Fitting a minibinder to an SCP2 domain

A protein surface that mixes oily and charged side chains poses two problems at once: a binder has to cover the hydrophobic groups while leaving the polar ones with partners or access to water. The site studied here, on an SCP2 domain-containing protein from Actinomycetes, was such a surface, with leucine, methionine and aromatic side chains presented on helices alongside arginine and lysine. Every structure and binding outcome below was predicted by computer, and none was measured in an experiment.

The target, possibly a single domain of the full protein: MTSPIFFSPSWAEAVGKALEAGPDEATLAGKLPEYWDFCNLIRYTYRSSWALGVRDLPAELGGGERYLVVAWGDGHVTDCRIVDGSETADATYVLAADFRDWKALHEGYDALRTVMYRKLLLERGDLLEFFKAIYFFVESLALIAKVPTSFPANAEALAPT

The starting binder, 92 residues long: GKEYVPEDAVVILKDETIIGIVFIFEHKNNSNMIVILPSEIKIKSLKDGIIEFEIKKPLLGLLHAKLTKKDDYFELIVKSKGKEIEFKLPKN

Folding the sequences together gives this model.
């Protein structure tokens, strides 16, 4: 079985399962238990939703932009599906990044820096309320980054002609 | 403990109001952050593109800070116990 295609419905299903499961044992070992206690405190009361957008999709993926909607109910994933921009109006927060930055995230670029260096940018929603839960958001993004994902085939980079 | 020295900082502004600060540092090849909320900031002075403030956060103690608007960046200086750390922060 091959990994789901980036921003496909099957990819959204895999993302939802990863988010519901939470960090694996190796990830948990990378930080103090108190850190994870704090993340879980936020998670168990979290009822907001995210629309996480990708821009500049390659033509092989249909081009343009697409959104992953993730909804939470008291720390459980209650929705995780692919939508277009017309279906993001009810999301608590809308964030977006270029395809290049999404690909870098899946290739190992740091989730914390993806958010803090404005690669994935909050475009709609209350900034302070979003920021209060930032630990949970960043760790959730790190989980999404680890989902096995198929990208369109890339020709090897050619030397400039 | 007190051994962490931030590698970078991010200041979140809305107009001239600081709504958050994130200090970023590496520990055992993991990125870590310390988040400063508005309730942990006390503004001491705000004039001429300079914001002087204090940060009071458990485990960090009291920090004195100055955020200065420059032409192409913001300068953040943070002082604690005679030590000083400077950050050069890009504008949005």
């Amino acid at each position: 079985m091959t990994s789901p295609i980036f921003f496909s419905p099957s990819w959204a299903e895999a993302v939802g399962k990863a988010l519901e499961a939470g960090p694996d044992e190796a990830t948990l070992a990378g930080k103090l238990p108190e850190y994870w206690d704090f993340c879980n405190l936020i998670r168990y009361t979290y009822r907001s939703s995210w629309a996480l957008g990708v821009r500049d999709l390659p033509a092989e993926l249909g081009g343009g932009e697409r959104y992953l909607v993730v909804a939470w109910g008291d720390g459980h994933v209650t929705d995780c599906r692919i939508v277009d921009g017309s279906e993001t109006a009810d999301a608590t927060y809308v964030l977006a990044a270029d395809f290049r930055d999404w690909k870098a995230l899946h290739e190992g670029y740091d989730a914390l820096r993806t958010v803090m260096y404005r690669k994935l940018l909050l475009e709609r929603g209350d900034l302070l309320e979003f920021f209060k839960a930032i630990y949970f958001f960043v760790e959730s993004l790190a989980l999404i980054a680890k989902v096995p994902t198929s990208f369109p085939a890339n020709a090897e980079a050619l030397a400039p002609t | 403990g007190k051994e962490y020295v931030p590698e970078d900082a991010v200041v979140i502004l809305k107009d001239e109001t600081i709504i958050g600060i994130v200090f970023i540092f590496e520990h055992k090849n993991n990125s870590n952050m310390i988040v400063i909320l508005p309730s942990e900031i006390k503004i001491k002075s705000l004039k001429d593109g300079i914001i002087e403030f204090e940060i009071k956060k458990p485990l960090l103690g009291l920090l004195h800070a100055k955020l200065t608007k420059k032409d192409d960046y913001f300068e953040l200086i943070v002082k604690s116990k005679g030590k000083e750390i400077e950050f050069k922060l890009p504008k949005n």

The binder met the target mainly through three strands and a loop. Each trial altered the reference, meaning the best design up to that point, and was judged against it.

1. Binder isoleucine 24 was changed to leucine, and valine 35 to isoleucine. In the second strand, Ile24 had rested on the target's Leu112, Met116 and Tyr117. In the third, Val35 had touched target Phe131, Ile134 and Tyr135, with a backbone hydrogen bond to the last. The pair was flagged for a large predicted loss of affinity and was dropped. No reliable bound structure emerged. Either new shape might have fitted poorly, but their effects could not be separated.

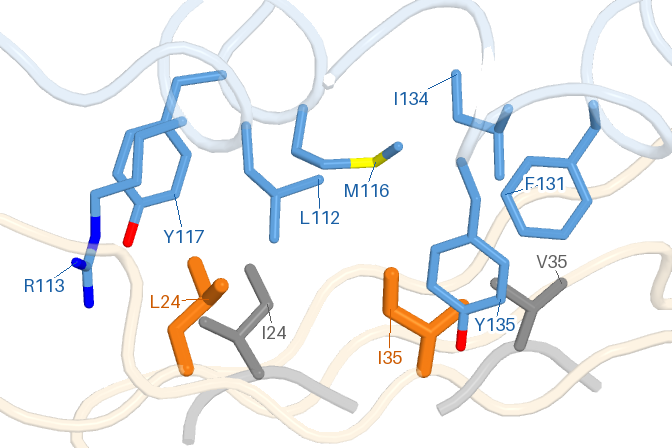
Isoleucine 24 to leucine and valine 35 to isoleucine near target Leu112, Met116, Tyr117, Phe131, Ile134 and Tyr135, with old side chains gray, new ones orange and target residues blue. Only one of the repeated predictions is pictured each time, with dashes for its possible hydrogen bonds; only those that persist from model to model count as bonds in the text.

2. Binder valine 22, which lay in the second strand against target Met116 and Phe131, was changed to methionine. Should the binder carry this change, the prediction ran, its affinity would fall, so valine stayed. The variant's placement on the target was uncertain. Methionine is also hydrophobic, but its longer, more flexible chain may have suited the space less well.

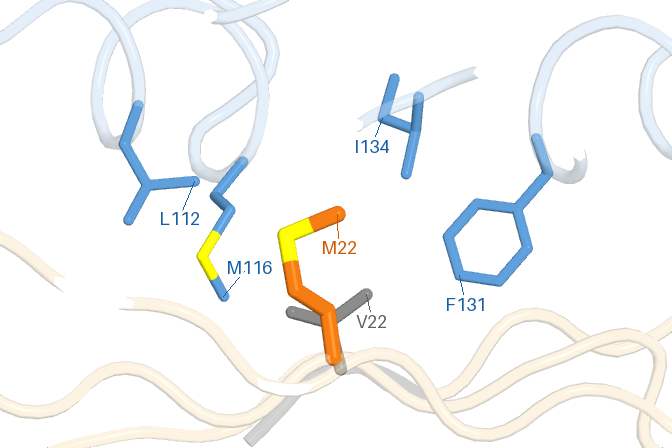
Valine 22 to methionine, with target Leu112, Met116, Phe131 and Ile134.

3. Binder isoleucine 24 was changed to phenylalanine, and leucine 37 to methionine. Ile24 had covered target Leu112, Met116 and Tyr117, while Leu37 reached target Phe131 from a loop. As far as predicted binding went, the combination was strongly detrimental, and neither change was kept. There was no trustworthy complex to inspect. A ring might have crowded position 24, though the methionine could also have been responsible.

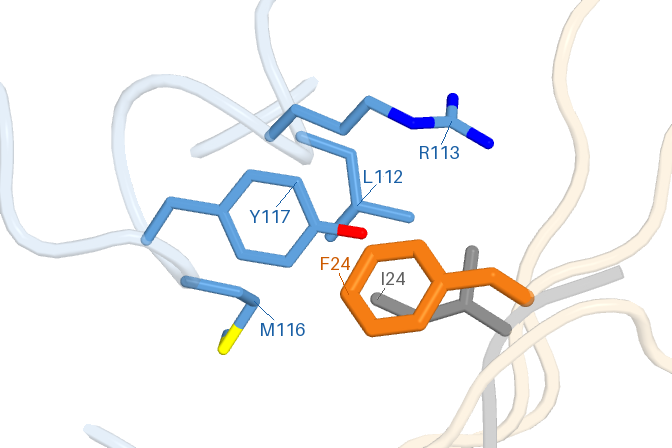
Isoleucine 24 to phenylalanine, with target Leu112, Arg113, Met116 and Tyr117.

4. Binder isoleucine 21, a second-strand residue that only grazed target Phe131, was changed to leucine. This registered as making little difference to predicted affinity, and the reference stood. Leu21 made no consistent contact with the target, so the position probably contributed little with either side chain.

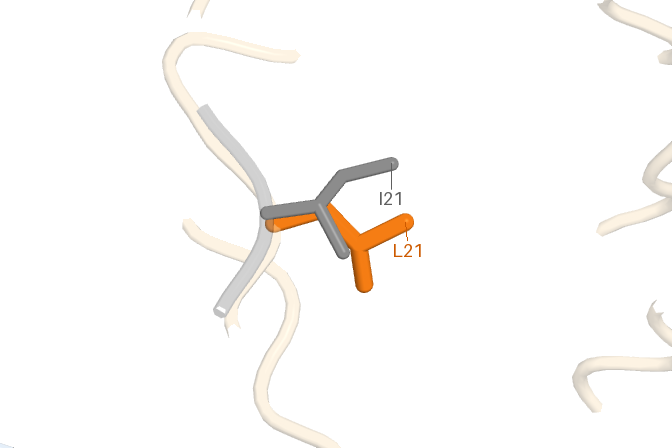
Isoleucine 21 to leucine, with no target residue near enough to be drawn.

5. Binder valine 35 was changed to leucine. The valine had nestled against target Phe131, Ile134 and Tyr135, its backbone hydrogen-bonded to that tyrosine. With leucine in place, affinity was expected to fall, and the change was discarded. The binding arrangement became unclear. Extra bulk may have held the strand away from the target, straining a backbone bond that needs a close approach.

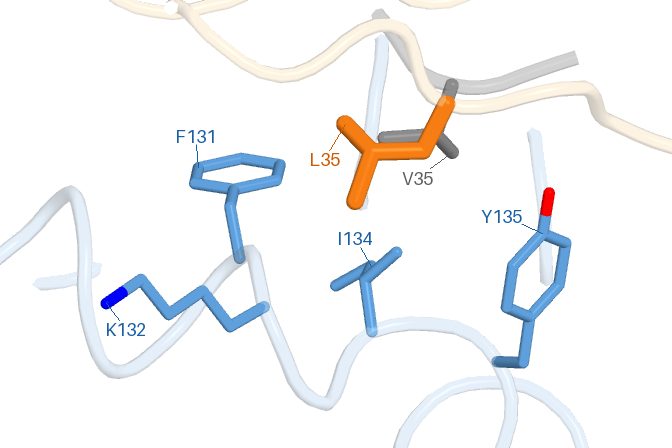
Valine 35 to leucine, with target Phe131, Lys132, Ile134 and Tyr135.

6. Binder glutamate 7 was changed to isoleucine, and isoleucine 19 to aspartate. Glu7, in the first strand, had formed a salt bridge with target Arg113, and Ile19, in the second, had leaned on target Leu127. For modelled binding, the pair was highly detrimental and was set aside. The variant could not be placed with confidence. It both removed an arginine's charged partner and put a charge where a leucine had been covered, and either could have been costly.

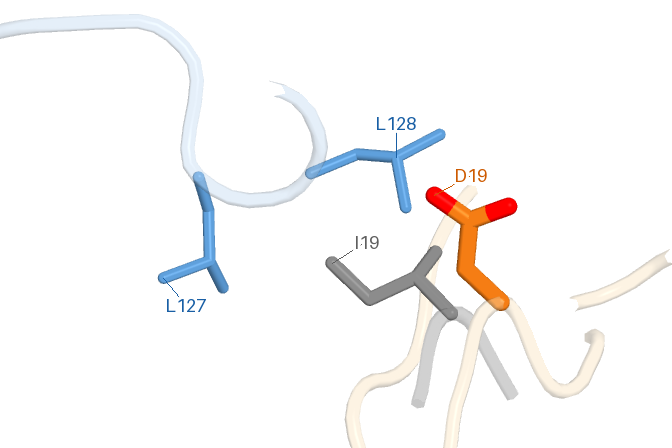
Isoleucine 19 to aspartate, with target Leu127 and Leu128.

7. Binder isoleucine 19, the neighbor of target Leu127, was changed to proline. The change drew a flag for a steep drop in predicted affinity, so isoleucine remained. No dependable complex formed in the prediction. Proline has a shorter reach and lacks a backbone amide hydrogen, so it may have both weakened the hydrophobic contact and disturbed the strand.

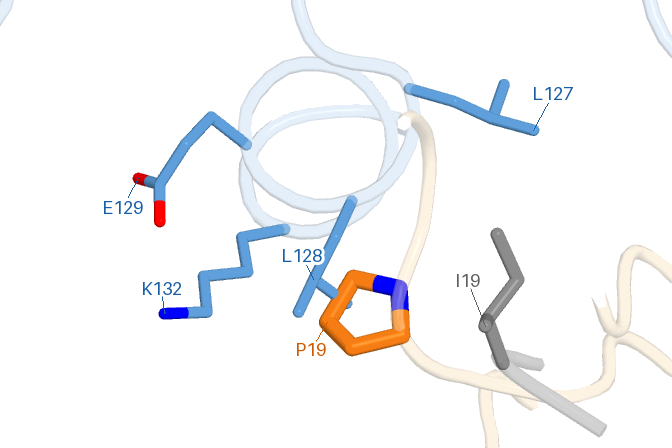
Isoleucine 19 to proline, with the variant laid onto the earlier design's pose beside target Leu127, Leu128, Glu129 and Lys132.

8. Binder aspartate 8, which hydrogen-bonded from the first strand to target Tyr117, was changed to isoleucine. Were the binder to carry it, affinity was predicted to fall sharply, and the reference was retained. The bound geometry was left in doubt. An isoleucine side chain cannot accept a hydrogen bond from a tyrosine hydroxyl, a plausible reason for the loss.

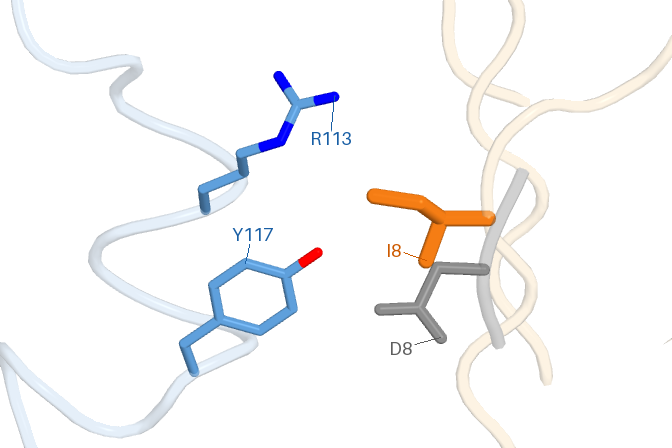
Aspartate 8 to isoleucine, with target Arg113 and Tyr117.

9. Binder glutamate 26, in the second strand, was changed to isoleucine. It had supplied another salt bridge to target Arg113. In terms of computed binding, this was very damaging, and glutamate stayed. No convincing placement was found. Together with the preceding trial, the result suggested that the area around Arg113 and Tyr117 preferred polar partners to more hydrocarbon.

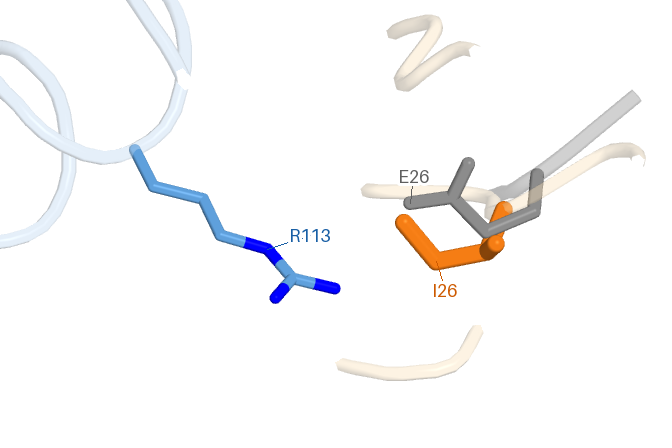
Glutamate 26 to isoleucine, with target Arg113.

10. Binder leucine 37, the loop residue touching target Phe131, was changed to phenylalanine. This was flagged as a predicted affinity gain, and the variant became the reference. Phe37 kept the contact with Phe131 and added target Lys132 and Tyr135. Its broad ring likely helped by covering more of two aromatic side chains and the hydrocarbon stem of the lysine.

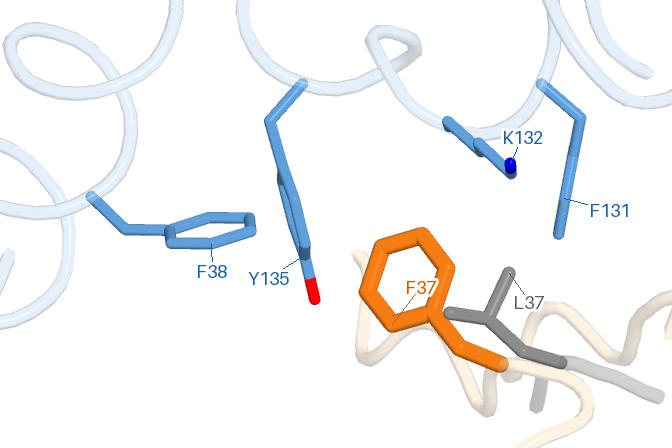
Leucine 37 to phenylalanine, with the target's Phe38, Phe131, Lys132 and Tyr135.

11. Binder valine 22, seated against target Met116 and Phe131, was changed to isoleucine. If the binder took this change, its affinity was expected to drop a long way, so it was not adopted. The modelled complex was unreliable. Isoleucine keeps valine's branching and adds just one carbon, which, alongside the methionine result, hinted at very little spare room.

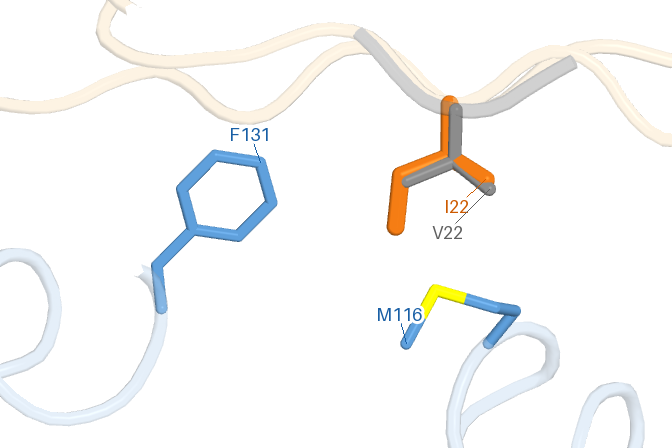
Valine 22 to isoleucine, with target Met116 and Phe131.

12. Binder tyrosine 4, a loop residue with no lasting target contact, was changed to phenylalanine. Where predicted binding was concerned, the change was beneficial, and it joined Phe37 in the reference. Phe4 had no lasting contact either, so the interface did not explain the gain.

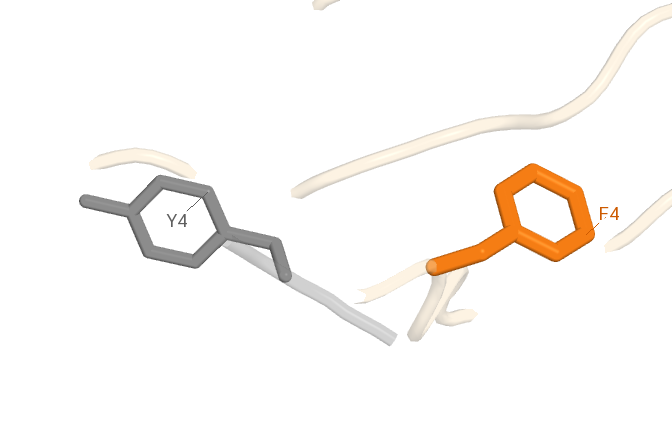
Tyrosine 4 to phenylalanine, with the old binder laid onto the new pose and no target residue close enough to show.

13. Binder glutamate 7 was changed to glutamine, and valine 22 to leucine. Glu7 had paired with target Arg113, and Val22 had contacted target Met116 and Phe131. The flag here was for a major loss of predicted affinity, and both changes were left behind. No clear binding mode emerged. Crowding at position 22 would match the earlier trials there, but losing the charge at position 7 could also have mattered.

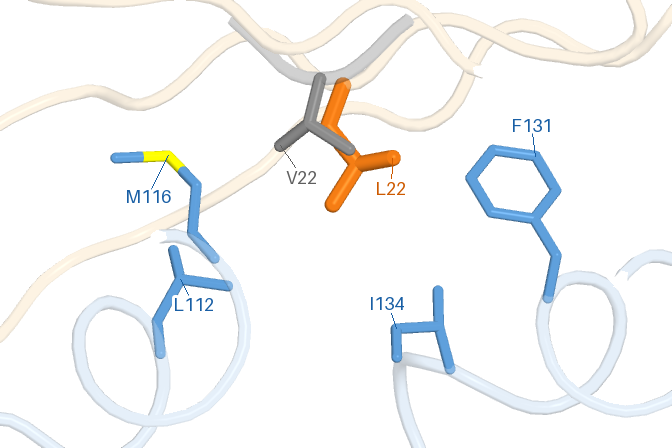
Valine 22 to leucine, with target Leu112, Met116, Phe131 and Ile134.

14. Binder asparagine 92, the chain's last residue, which just brushed target Arg118, was changed to aspartate. Should the binder carry aspartate there, its computed affinity would fall, so asparagine was kept. Asp92 still made only glancing contact with Arg118. The opposite charges produced no salt bridge, and the contacts gave no reason for the decline.

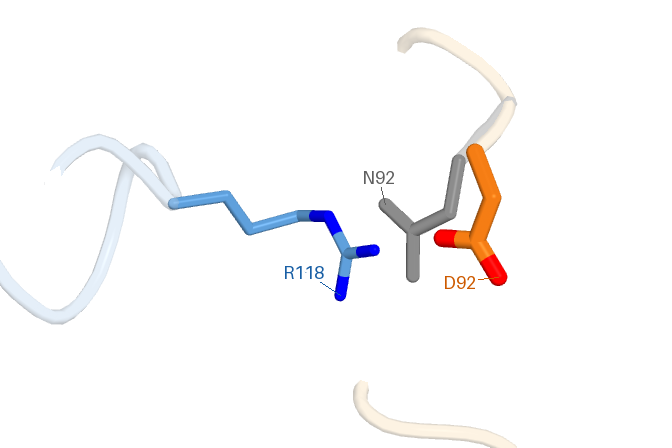
Asparagine 92 to aspartate, with target Arg118.

15. Binder histidine 27 was changed to tyrosine, and valine 35 to alanine. His27, in the second strand, had no steady hold on the target, whereas Val35 touched target Phe131, Ile134 and Tyr135. As far as predicted binding went, the pair was beneficial, and it was carried forward. Tyr27 lay against target Gly30, Lys31 and Leu32. Ala35 kept only Tyr135, backbone hydrogen bond included, while binder Met33 picked up contact with target Ile134. The new ring contact, a less crowded strand or both could have accounted for the gain.

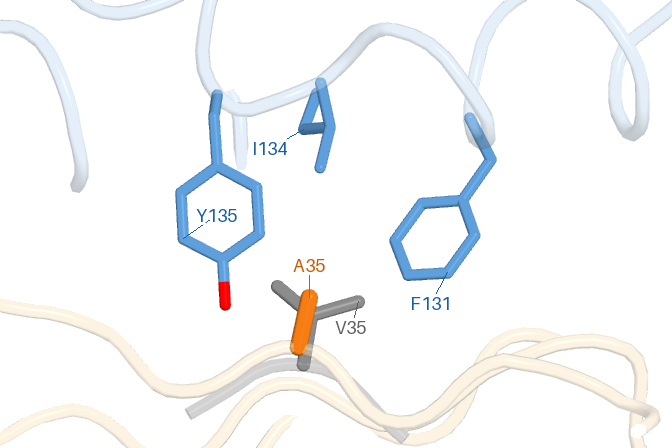
Valine 35 to alanine, with target Phe131, Ile134 and Tyr135.

That variant was the best overall, with a confidently modelled interface and far better predicted binding than the start. It carried four changes: tyrosine 4 to phenylalanine, histidine 27 to tyrosine, valine 35 to alanine and leucine 37 to phenylalanine.

The final binder: GKEFVPEDAVVILKDETIIGIVFIFEYKNNSNMIAIFPSEIKIKSLKDGIIEFEIKKPLLGLLHAKLTKKDDYFELIVKSKGKEIEFKLPKN

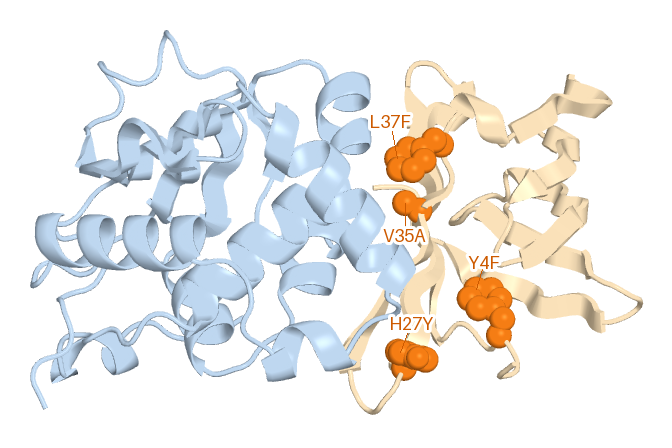
The whole final complex, with the target pale blue, the binder pale orange and side chains that differ from the start shown as orange spheres.

For this target, the predictions favored a closely fitted hydrophobic center: binder Val22 against target Met116 and Phe131, Ile24 against target Leu112, Met116 and Tyr117, and Ile19 against target Leu127 and Leu128. Position 24 was never varied alone, so its preference was less certain. Binder Ile12, Met33 and Pro38 extended this surface but went untested. An aromatic ring was favored at binder position 37, and tyrosine at 27 was favored in combination with alanine at 35. Phenylalanine at 4 helped for no evident reason.

Near target Arg113 and Tyr117, the predictions favored keeping acidic side chains. Binder Asp8 had direct support, as did Glu26, although its salt bridge was not seen in the final model. Glu7 retained its bridge but was only ever changed alongside another residue. The changes to avoid, on these predictions, were added bulk at binder positions 22 and 35, proline at 19, aspartate at 92, and hydrocarbon in place of the acids at 8 and 26.